# Interface mutations in a minibinder against a glycosyl transferase family 28 protein

The target is a glycosyl transferase family 28 C-terminal domain-containing protein from Pseudomonadota.

Target sequence: MIFVAVGTQFPFDRMIEIIDQWAFERGVSDVVAQVGPSNFKSRAIKTYAYIDPLEFASFQRQAALLIGHAGMGTIIGALEMAKPLVIMPRLARFGEHRNDHQLATTQRFSNKPGIYVAKDKAEMFDLLDRRDELTGSGRDVSATATPQLLQALKDFIAKN

Starting binder sequence: MKSIDDLSRKQLKTLLSSFFEVDVEDMSDDELKRKLREEAQYNGVSEKIIFIAAELIDEVAADNQ

Folding the sequences together gives this model.
Amino acid sequence: MIFVAVGTQFPFDRMIEIIDQWAFERGVSDVVAQVGPSNFKSRAIKTYAYIDPLEFASFQRQAALLIGHAGMGTIIGALEMAKPLVIMPRLARFGEHRNDHQLATTQRFSNKPGIYVAKDKAEMFDLLDRRDELTGSGRDVSATATPQLLQALKDFIAKN
Amino acid sequence: MKSIDDLSRKQLKTLLSSFFEVDVEDMSDDELKRKLREEAQYNGVSEKIIFIAAELIDEVAADNQ
Repeated sequence: MIFVAVGTQFPFDRMIEIIDQWAFERGVSDVVAQVGPSNFKSRAIKTYAYIDPLEFASFQRQAALLIGHAGMGTIIGALEMAKPLVIMPRLARFGEHRNDHQLATTQRFSNKPGIYVAKDKAEMFDLLDRRDELTGSGRDVSATATPQLLQALKDFIAKN
Repeated sequence: MKSIDDLSRKQLKTLLSSFFEVDVEDMSDDELKRKLREEAQYNGVSEKIIFIAAELIDEVAADNQ
């Protein structure tokens, strides 16, 4: 199962449409997406505007792959769960964000284990076609954050 | 202290704006706390990670003085 989340504040229909087209063309049916306040009508994926917290956590646990916008909260959650995450940055030129901060976030995380970046449709299709090869960050023993996660937090906070 | 209720207004605003990209203008302390709990839940971020990040925020602020 693939779980897609764009947050609750803004739609991300460019990404959702790409994923829906991929699922339709490949005959994939096990995609669930939280699309936020969107009027998008899917052909193949199951969409929710809102998912209550217990159901959201259940989808995250069931998912073999997470897909999201390039927000730091989304990235931290996936790293903590040690699940593979594909991120696409929101872009200011499409009115998806005030600035290109998420693009910088993708650059920061492009080489981190468990995080995969798709900047456009072609890259998203390539990653999703290879979804069975995508792995999460290694699971460390822990009630403590992994060294990788701690360093990513320190670097992000220092930049901002 | 090990509760979101113990975070400072500065920590709450920084976490919400930087990590969860929430517009924090005009929010009361109670609204900030409630929103931070909500965003952590919807992103699968544990409260433990929230406290680590809050401590790092204070460390960075002190280093910049």

All structures here are computed, so every effect on binding is a prediction rather than a measurement.

## The helices and their connecting loops

Versus the starting design, which serves as the reference, the F19->A/E39->R/I57->L variant is probably a far weaker binder. Binder F19 originally rests against target M72, I76, L153, F156 and I157, while binder I57 meets target I157 and binder E39 makes only glancing contact. The variant cannot be placed reliably. Removing the ring from a hydrophobic surface is a plausible cause, though it is not isolated.

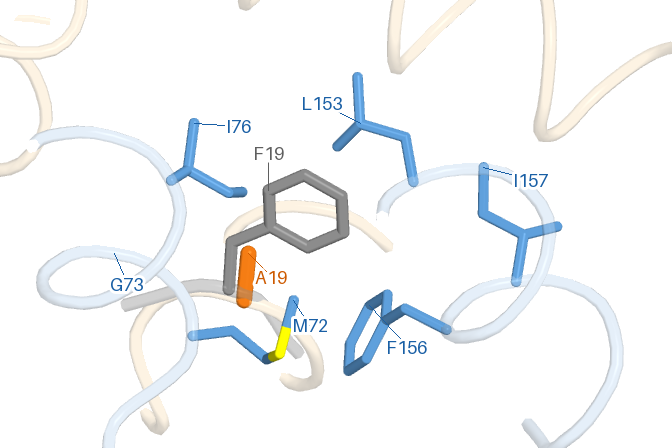
F19->A near target M72, I76 and F156, with the old side chain gray, the new one orange and target residues blue. These views use one predicted model apiece and draw its polar contacts as dashes; the discussion ignores those that don't recur across predictions.

For F19->Y/E21->I/Y42->M, the predicted result is a large loss of binding, with no dependable complex. Isoleucine cannot reproduce the hydrogen bonds from binder E21 to target H97 and Q102, nor methionine those from binder Y42 to target Y50 and the I51 backbone. The new tyrosine also brings a hydroxyl to a nonpolar site.

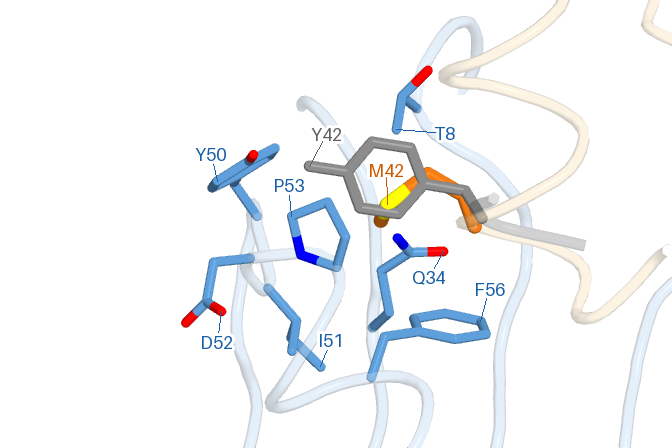
Y42->M with target Y50, I51, P53 and F56.

With E21->G/S46->M/L56->I, the binder is expected to bind far less tightly, and its position becomes uncertain. The mutations remove side chains that hydrogen-bond to target H97, Q102 and E80, and reshape one lying against target L153, K154 and I157. Any of these could contribute.

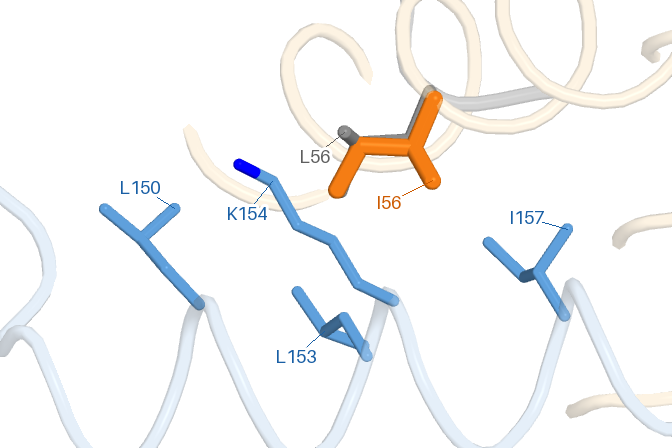
L56->I with target L153, K154 and I157.

Versus the reference, the I49->F variant is probably the stronger binder. The isoleucine contacts target E80 and L149, whereas phenylalanine reaches target I76, E80 and L153. The larger ring appears to bridge hydrophobic residues on two target helices. This variant becomes the reference.

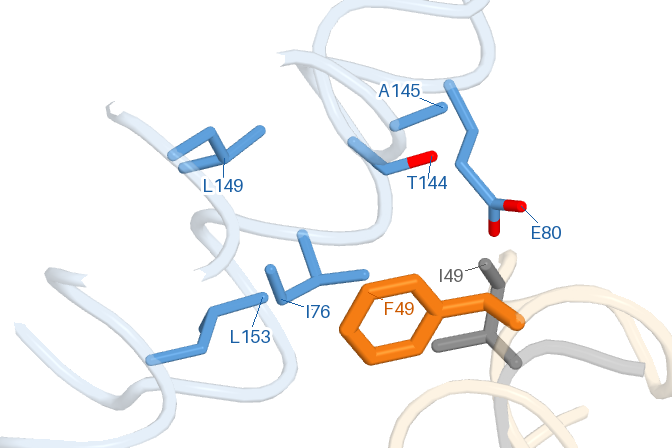
I49->F with target I76, E80, L149 and L153.

## Around the target's C-terminal helix and P53

For S18->V, predicted binding is on a par with the reference. Valine settles against target F156 and N160, which serine only grazes, but binder F19 loses its packing with target F156. The effects may cancel, and the mutation is not retained.

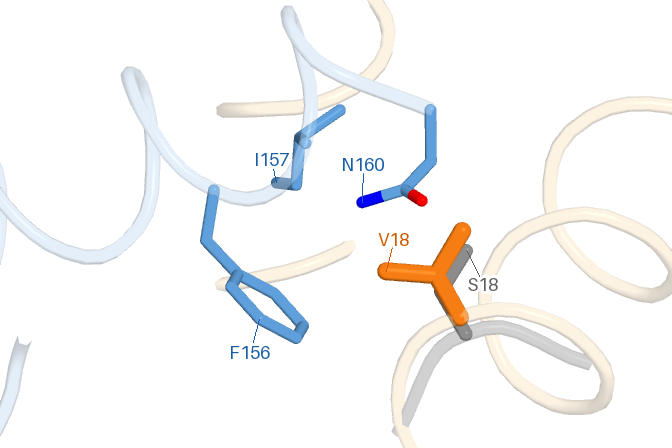
S18->V with target F156, I157 and N160.

With I57->V, the binder is expected to bind about as tightly. Both side chains contact target I157, suggesting that isoleucine's extra methyl group adds little. The reference is unchanged.

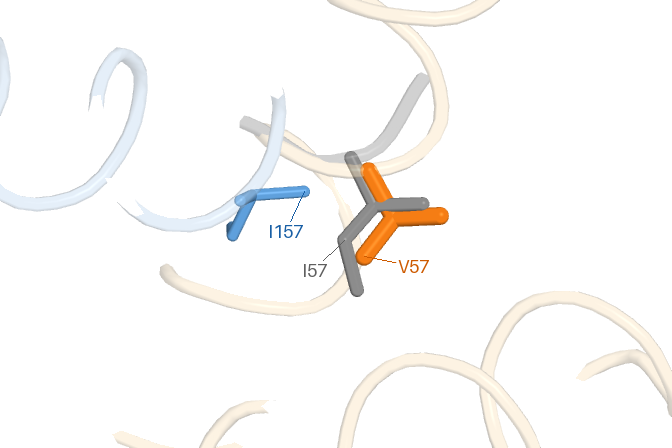
I57->V with target I157.

Versus the reference, E38->L/I57->V is predicted to be the stronger binder, and both mutations are carried forward. Since I57->V alone is neutral, the gain points to E38->L or the pairing, yet neither residue at position 38 touches the target steadily. Binder Y42 gains a hydrogen bond to the target I51 backbone and loses packing with target Y50. These contacts do not clearly explain the result.

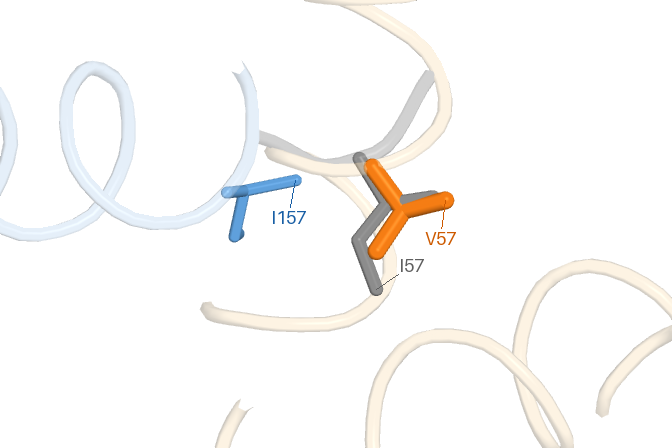
I57->V beside target I157.

For S18->T/Q41->H, modelled binding roughly matches the reference, which stands. Threonine makes firmer contact with target N160 than serine does. Histidine preserves glutamine's packing against target P53 and adds a hydrogen bond to its backbone, without evident net benefit.

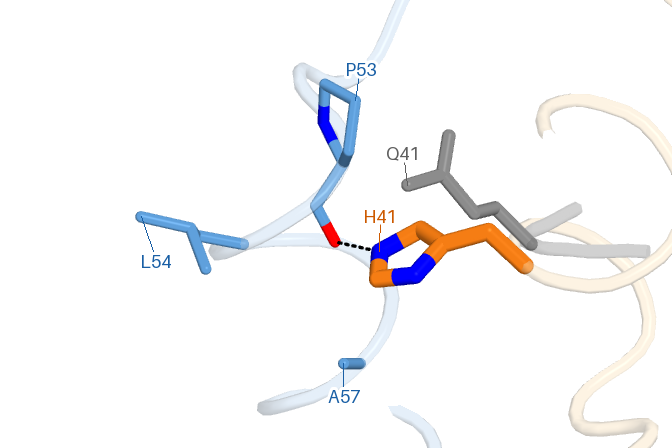
Q41->H with target P53, L54 and A57.

With K35->R/V57->L, the binder is expected to bind far less tightly. Position 35 remains marginal and leucine still meets target I157, but binder V45 loses target G73. Target K154 also loses its salt bridge with binder E59 and its packing with binder V60. Leucine's different branching may shift the binder's third helix, although the arginine could share responsibility.

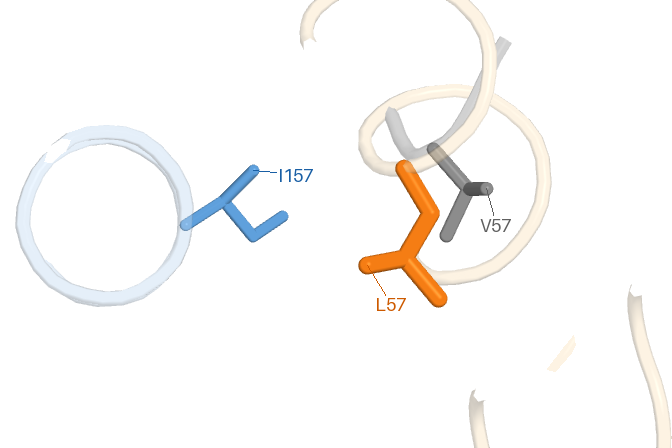
V57->L with target I157.

Versus the reference, K35->R/F49->E/V60->P is probably a far weaker binder, and no reliable complex emerges. Glutamate replaces a ring lying against target I76, L149 and L153 and would put negative charge near target E80. Proline replaces a contact with target K154, I157 and A158 and may distort the binder helix.

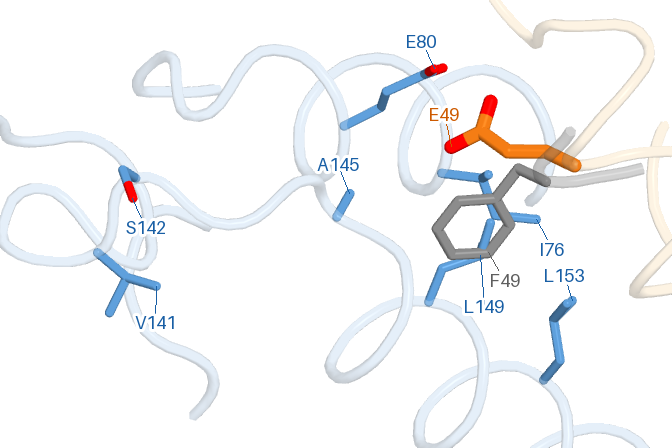
F49->E with target I76, E80, L149 and L153.

## The junction of the binder's second and third helices

For Q41->M/N43->H, the predicted result is parity with the reference, and neither mutation is kept. Methionine maintains contact with target P53. Histidine trades asparagine's hydrogen bonds to target T74 for packing, while binder V45 loses target G73. Those hydrogen bonds therefore seem replaceable.

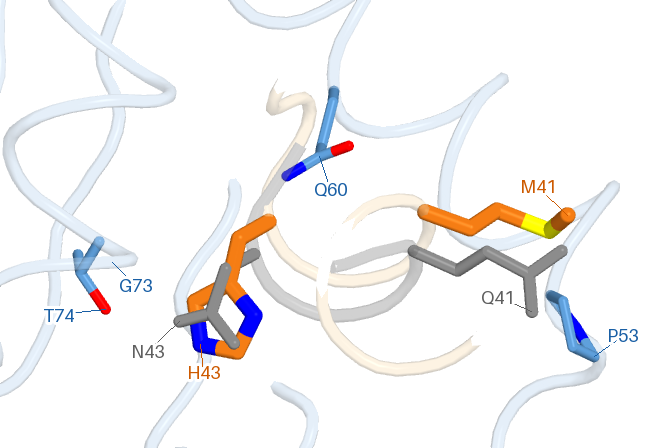
Q41->M/N43->H with target P53, G73 and T74.

With I52->A, the binder is expected to bind less tightly. Both residues only brush target L150, and binder F20 even gains a backbone hydrogen bond to target Q9, so the contacts leave the loss unexplained.

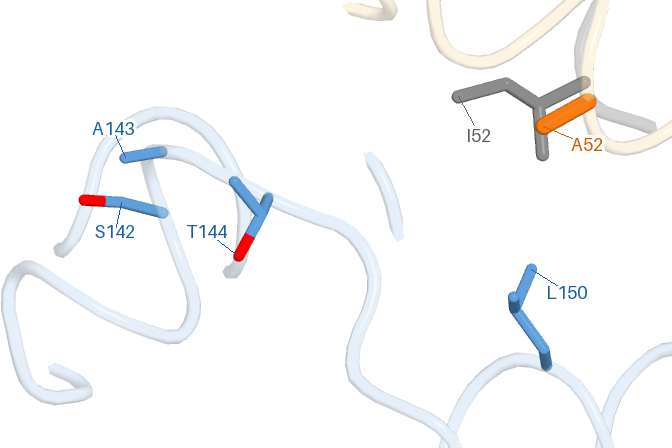
I52->A with target A143, T144 and L150.

Versus the reference, S46->Y/E59->D is probably a far weaker binder, with no trustworthy placement. Binder S46 normally hydrogen-bonds to target E80 through both backbone and side chain, an arrangement that bulky tyrosine may disrupt. Aspartate may also be too short to sustain the salt bridge to target K154.

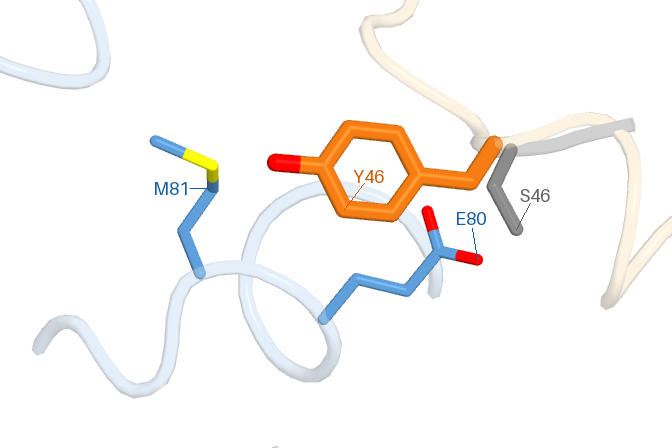
S46->Y with target E80 and M81.

For Y42->S/S46->D, the computed result is a large loss of binding. Serine gives up tyrosine's hydrogen bonds to target Y50 and I51 and its packing with target P53 and F56. Aspartate keeps the backbone hydrogen bond to target E80 but sets a like charge beside it, and binder N43 loses its bond to the target T74 backbone. Lost packing and repulsion may both contribute.

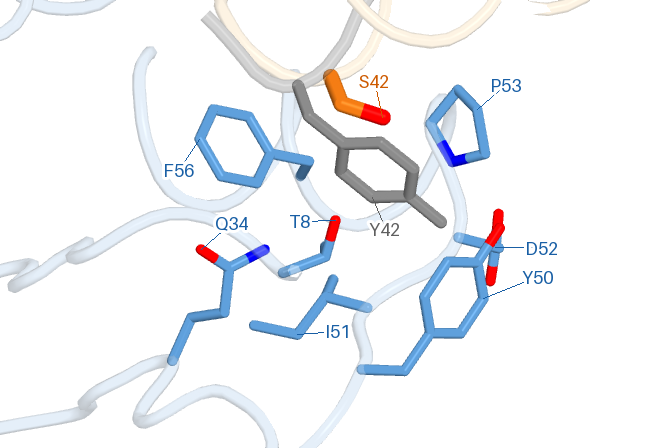
Y42->S with target Y50, I51, P53 and F56.

## The binder's first and third helices

With T14->R/F19->W, the binder is expected to bind far less tightly. Where threonine scarcely reaches the target, arginine hydrogen-bonds to the backbone of target I157, A158 and N160. Tryptophan retains phenylalanine's partners, although binder V45 loses target G73. The contacts offer little explanation, and crowding by the larger ring is only a possibility.

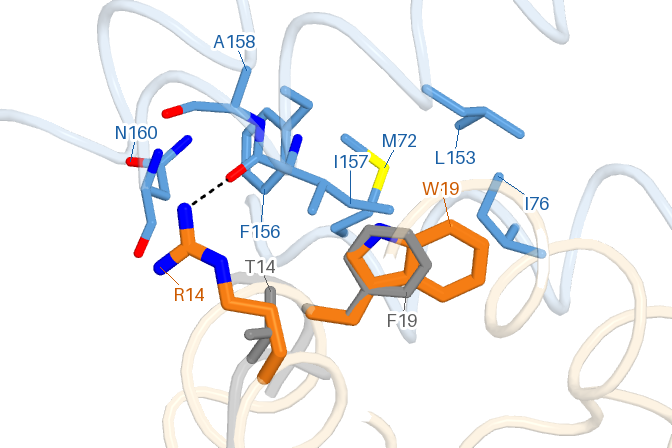
T14->R/F19->W with target M72, I76, F156, I157 and N160.

Versus the reference, S18->V/A53->L is probably the stronger binder, and it becomes the new reference. Both positions previously make only faint contact; now valine lies against target F156 and N160, and leucine reaches target I76. This added packing may outweigh the contacts lost by binder V45 and L56 with target G73 and K154, respectively. The earlier neutral step with S18->V suggests a role for leucine, though the background differs.

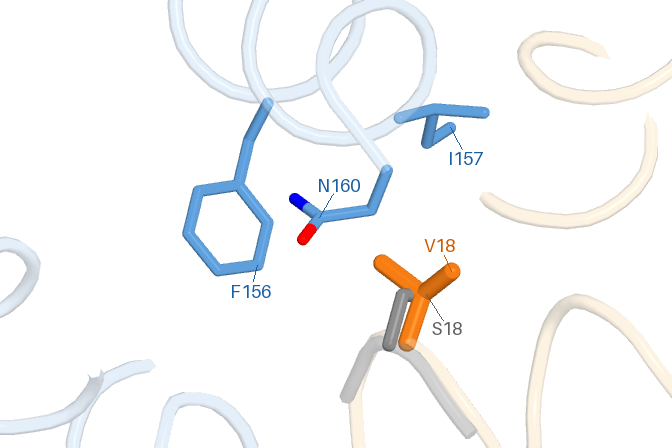
S18->V beside target F156, I157 and N160.

For E21->D/L53->V/V60->T, the predicted result is a large loss of binding. Aspartate keeps the charge but loses the hydrogen bonds to target Q9, H97 and Q102, and valine no longer reaches target I76. Threonine retains target I157 and A158 but loses K154. Insufficient reach at binder position 21 is a plausible cause, though untested alone.

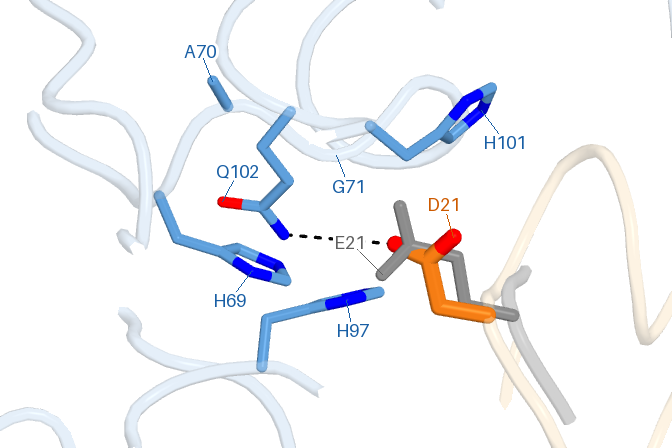
E21->D with target H97, H101 and Q102.

With F19->L/L56->A, the binder is expected to bind less tightly. Leucine keeps target M72 and the backbone hydrogen bond to target G73 but gives up target I76, F156 and I157, while alanine barely reaches target L153. Binder V18, L53 and V57 also lose contacts, suggesting that shrinking both side chains loosens the surrounding packing.

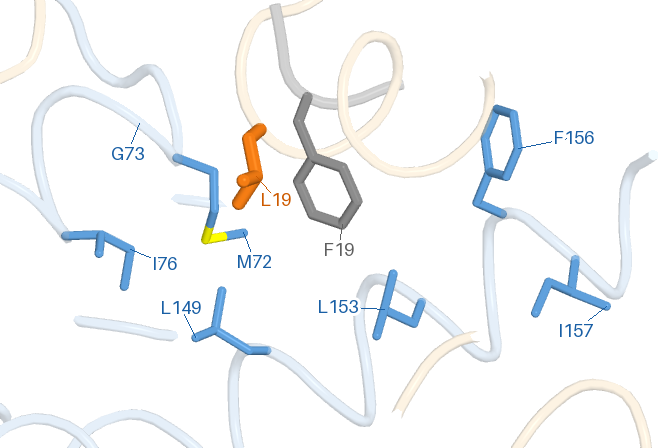
F19->L with target M72, G73, I76 and L153.

Versus the reference, F19->L/L53->G/N64->Q is probably the stronger binder, and all three mutations are kept. Binder L19 retains only the backbone hydrogen bond to target G73, glycine gives up target I76, and binder F49 loses target E80. In exchange, glutamine bonds to the target A158 backbone, where asparagine has no steady partner. Binder T14 and V45 now meet target I157 and G73, respectively, and binder S17 hydrogen-bonds to target N160. The smaller side chains may let the helices settle differently, but no single mutation can be credited.

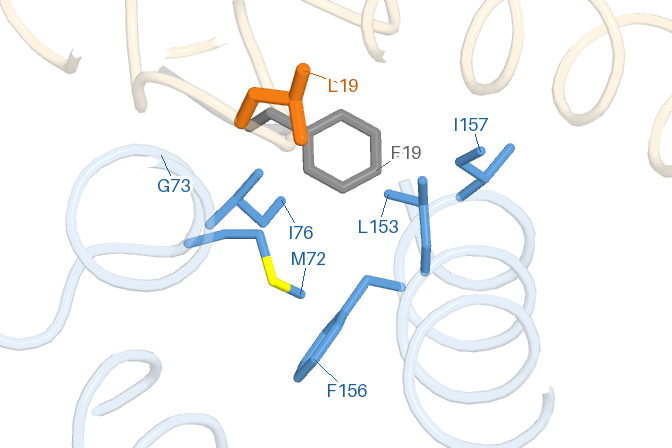
F19->L beside target G73, I76, F156 and I157.

## The resulting interface

This last variant is the best overall and is predicted to bind far better than the start. Its net changes are S18->V/F19->L/E38->L/I49->F/A53->G/I57->V/N64->Q.

Final binder sequence: MKSIDDLSRKQLKTLLSVLFEVDVEDMSDDELKRKLRLEAQYNGVSEKFIFIGAELVDEVAADQQ

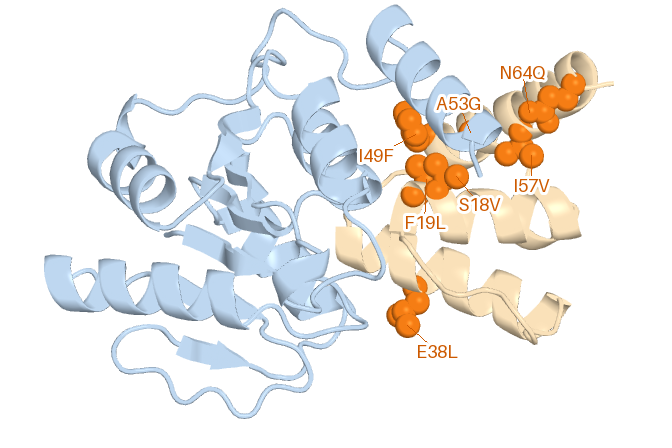
The final complex, with the target pale blue, the binder pale orange and side chains that differ from the start as orange spheres.

The predictions favor a binder that covers target I76 and the L149 to I157 helical face with hydrophobic side chains. Phenylalanine at binder position 49 has the clearest individual support, accompanied by binder V18, L56, V57 and V60. They also favor keeping binder I52 and pairing L38 with V57, for reasons the contacts do not reveal. Size at binder positions 19 and 53 seems to depend on context: phenylalanine with leucine, and leucine with glycine, each appear in an improved design, with the backbone bond to target G73 preserved.

Around this surface, the favored design keeps a long acidic side chain at 21 for target H97 and Q102, tyrosine at 42 for target Y50, I51, P53 and F56, and a small hydrogen-bond donor at 46 for target E80. Binder E59 pairs with target K154, and binder Q64 reaches the target A158 backbone, while binder positions 41 and 43 tolerate some variation.

The predictions disfavor alanine at binder position 52. Less certainly, because the evidence comes from combined mutations, they argue against acidic residues facing target E80, alanine or larger aromatics at binder position 19, shortened side chains at 21, 42 or 56, bulk at 46, leucine at 57 and proline in the third helix.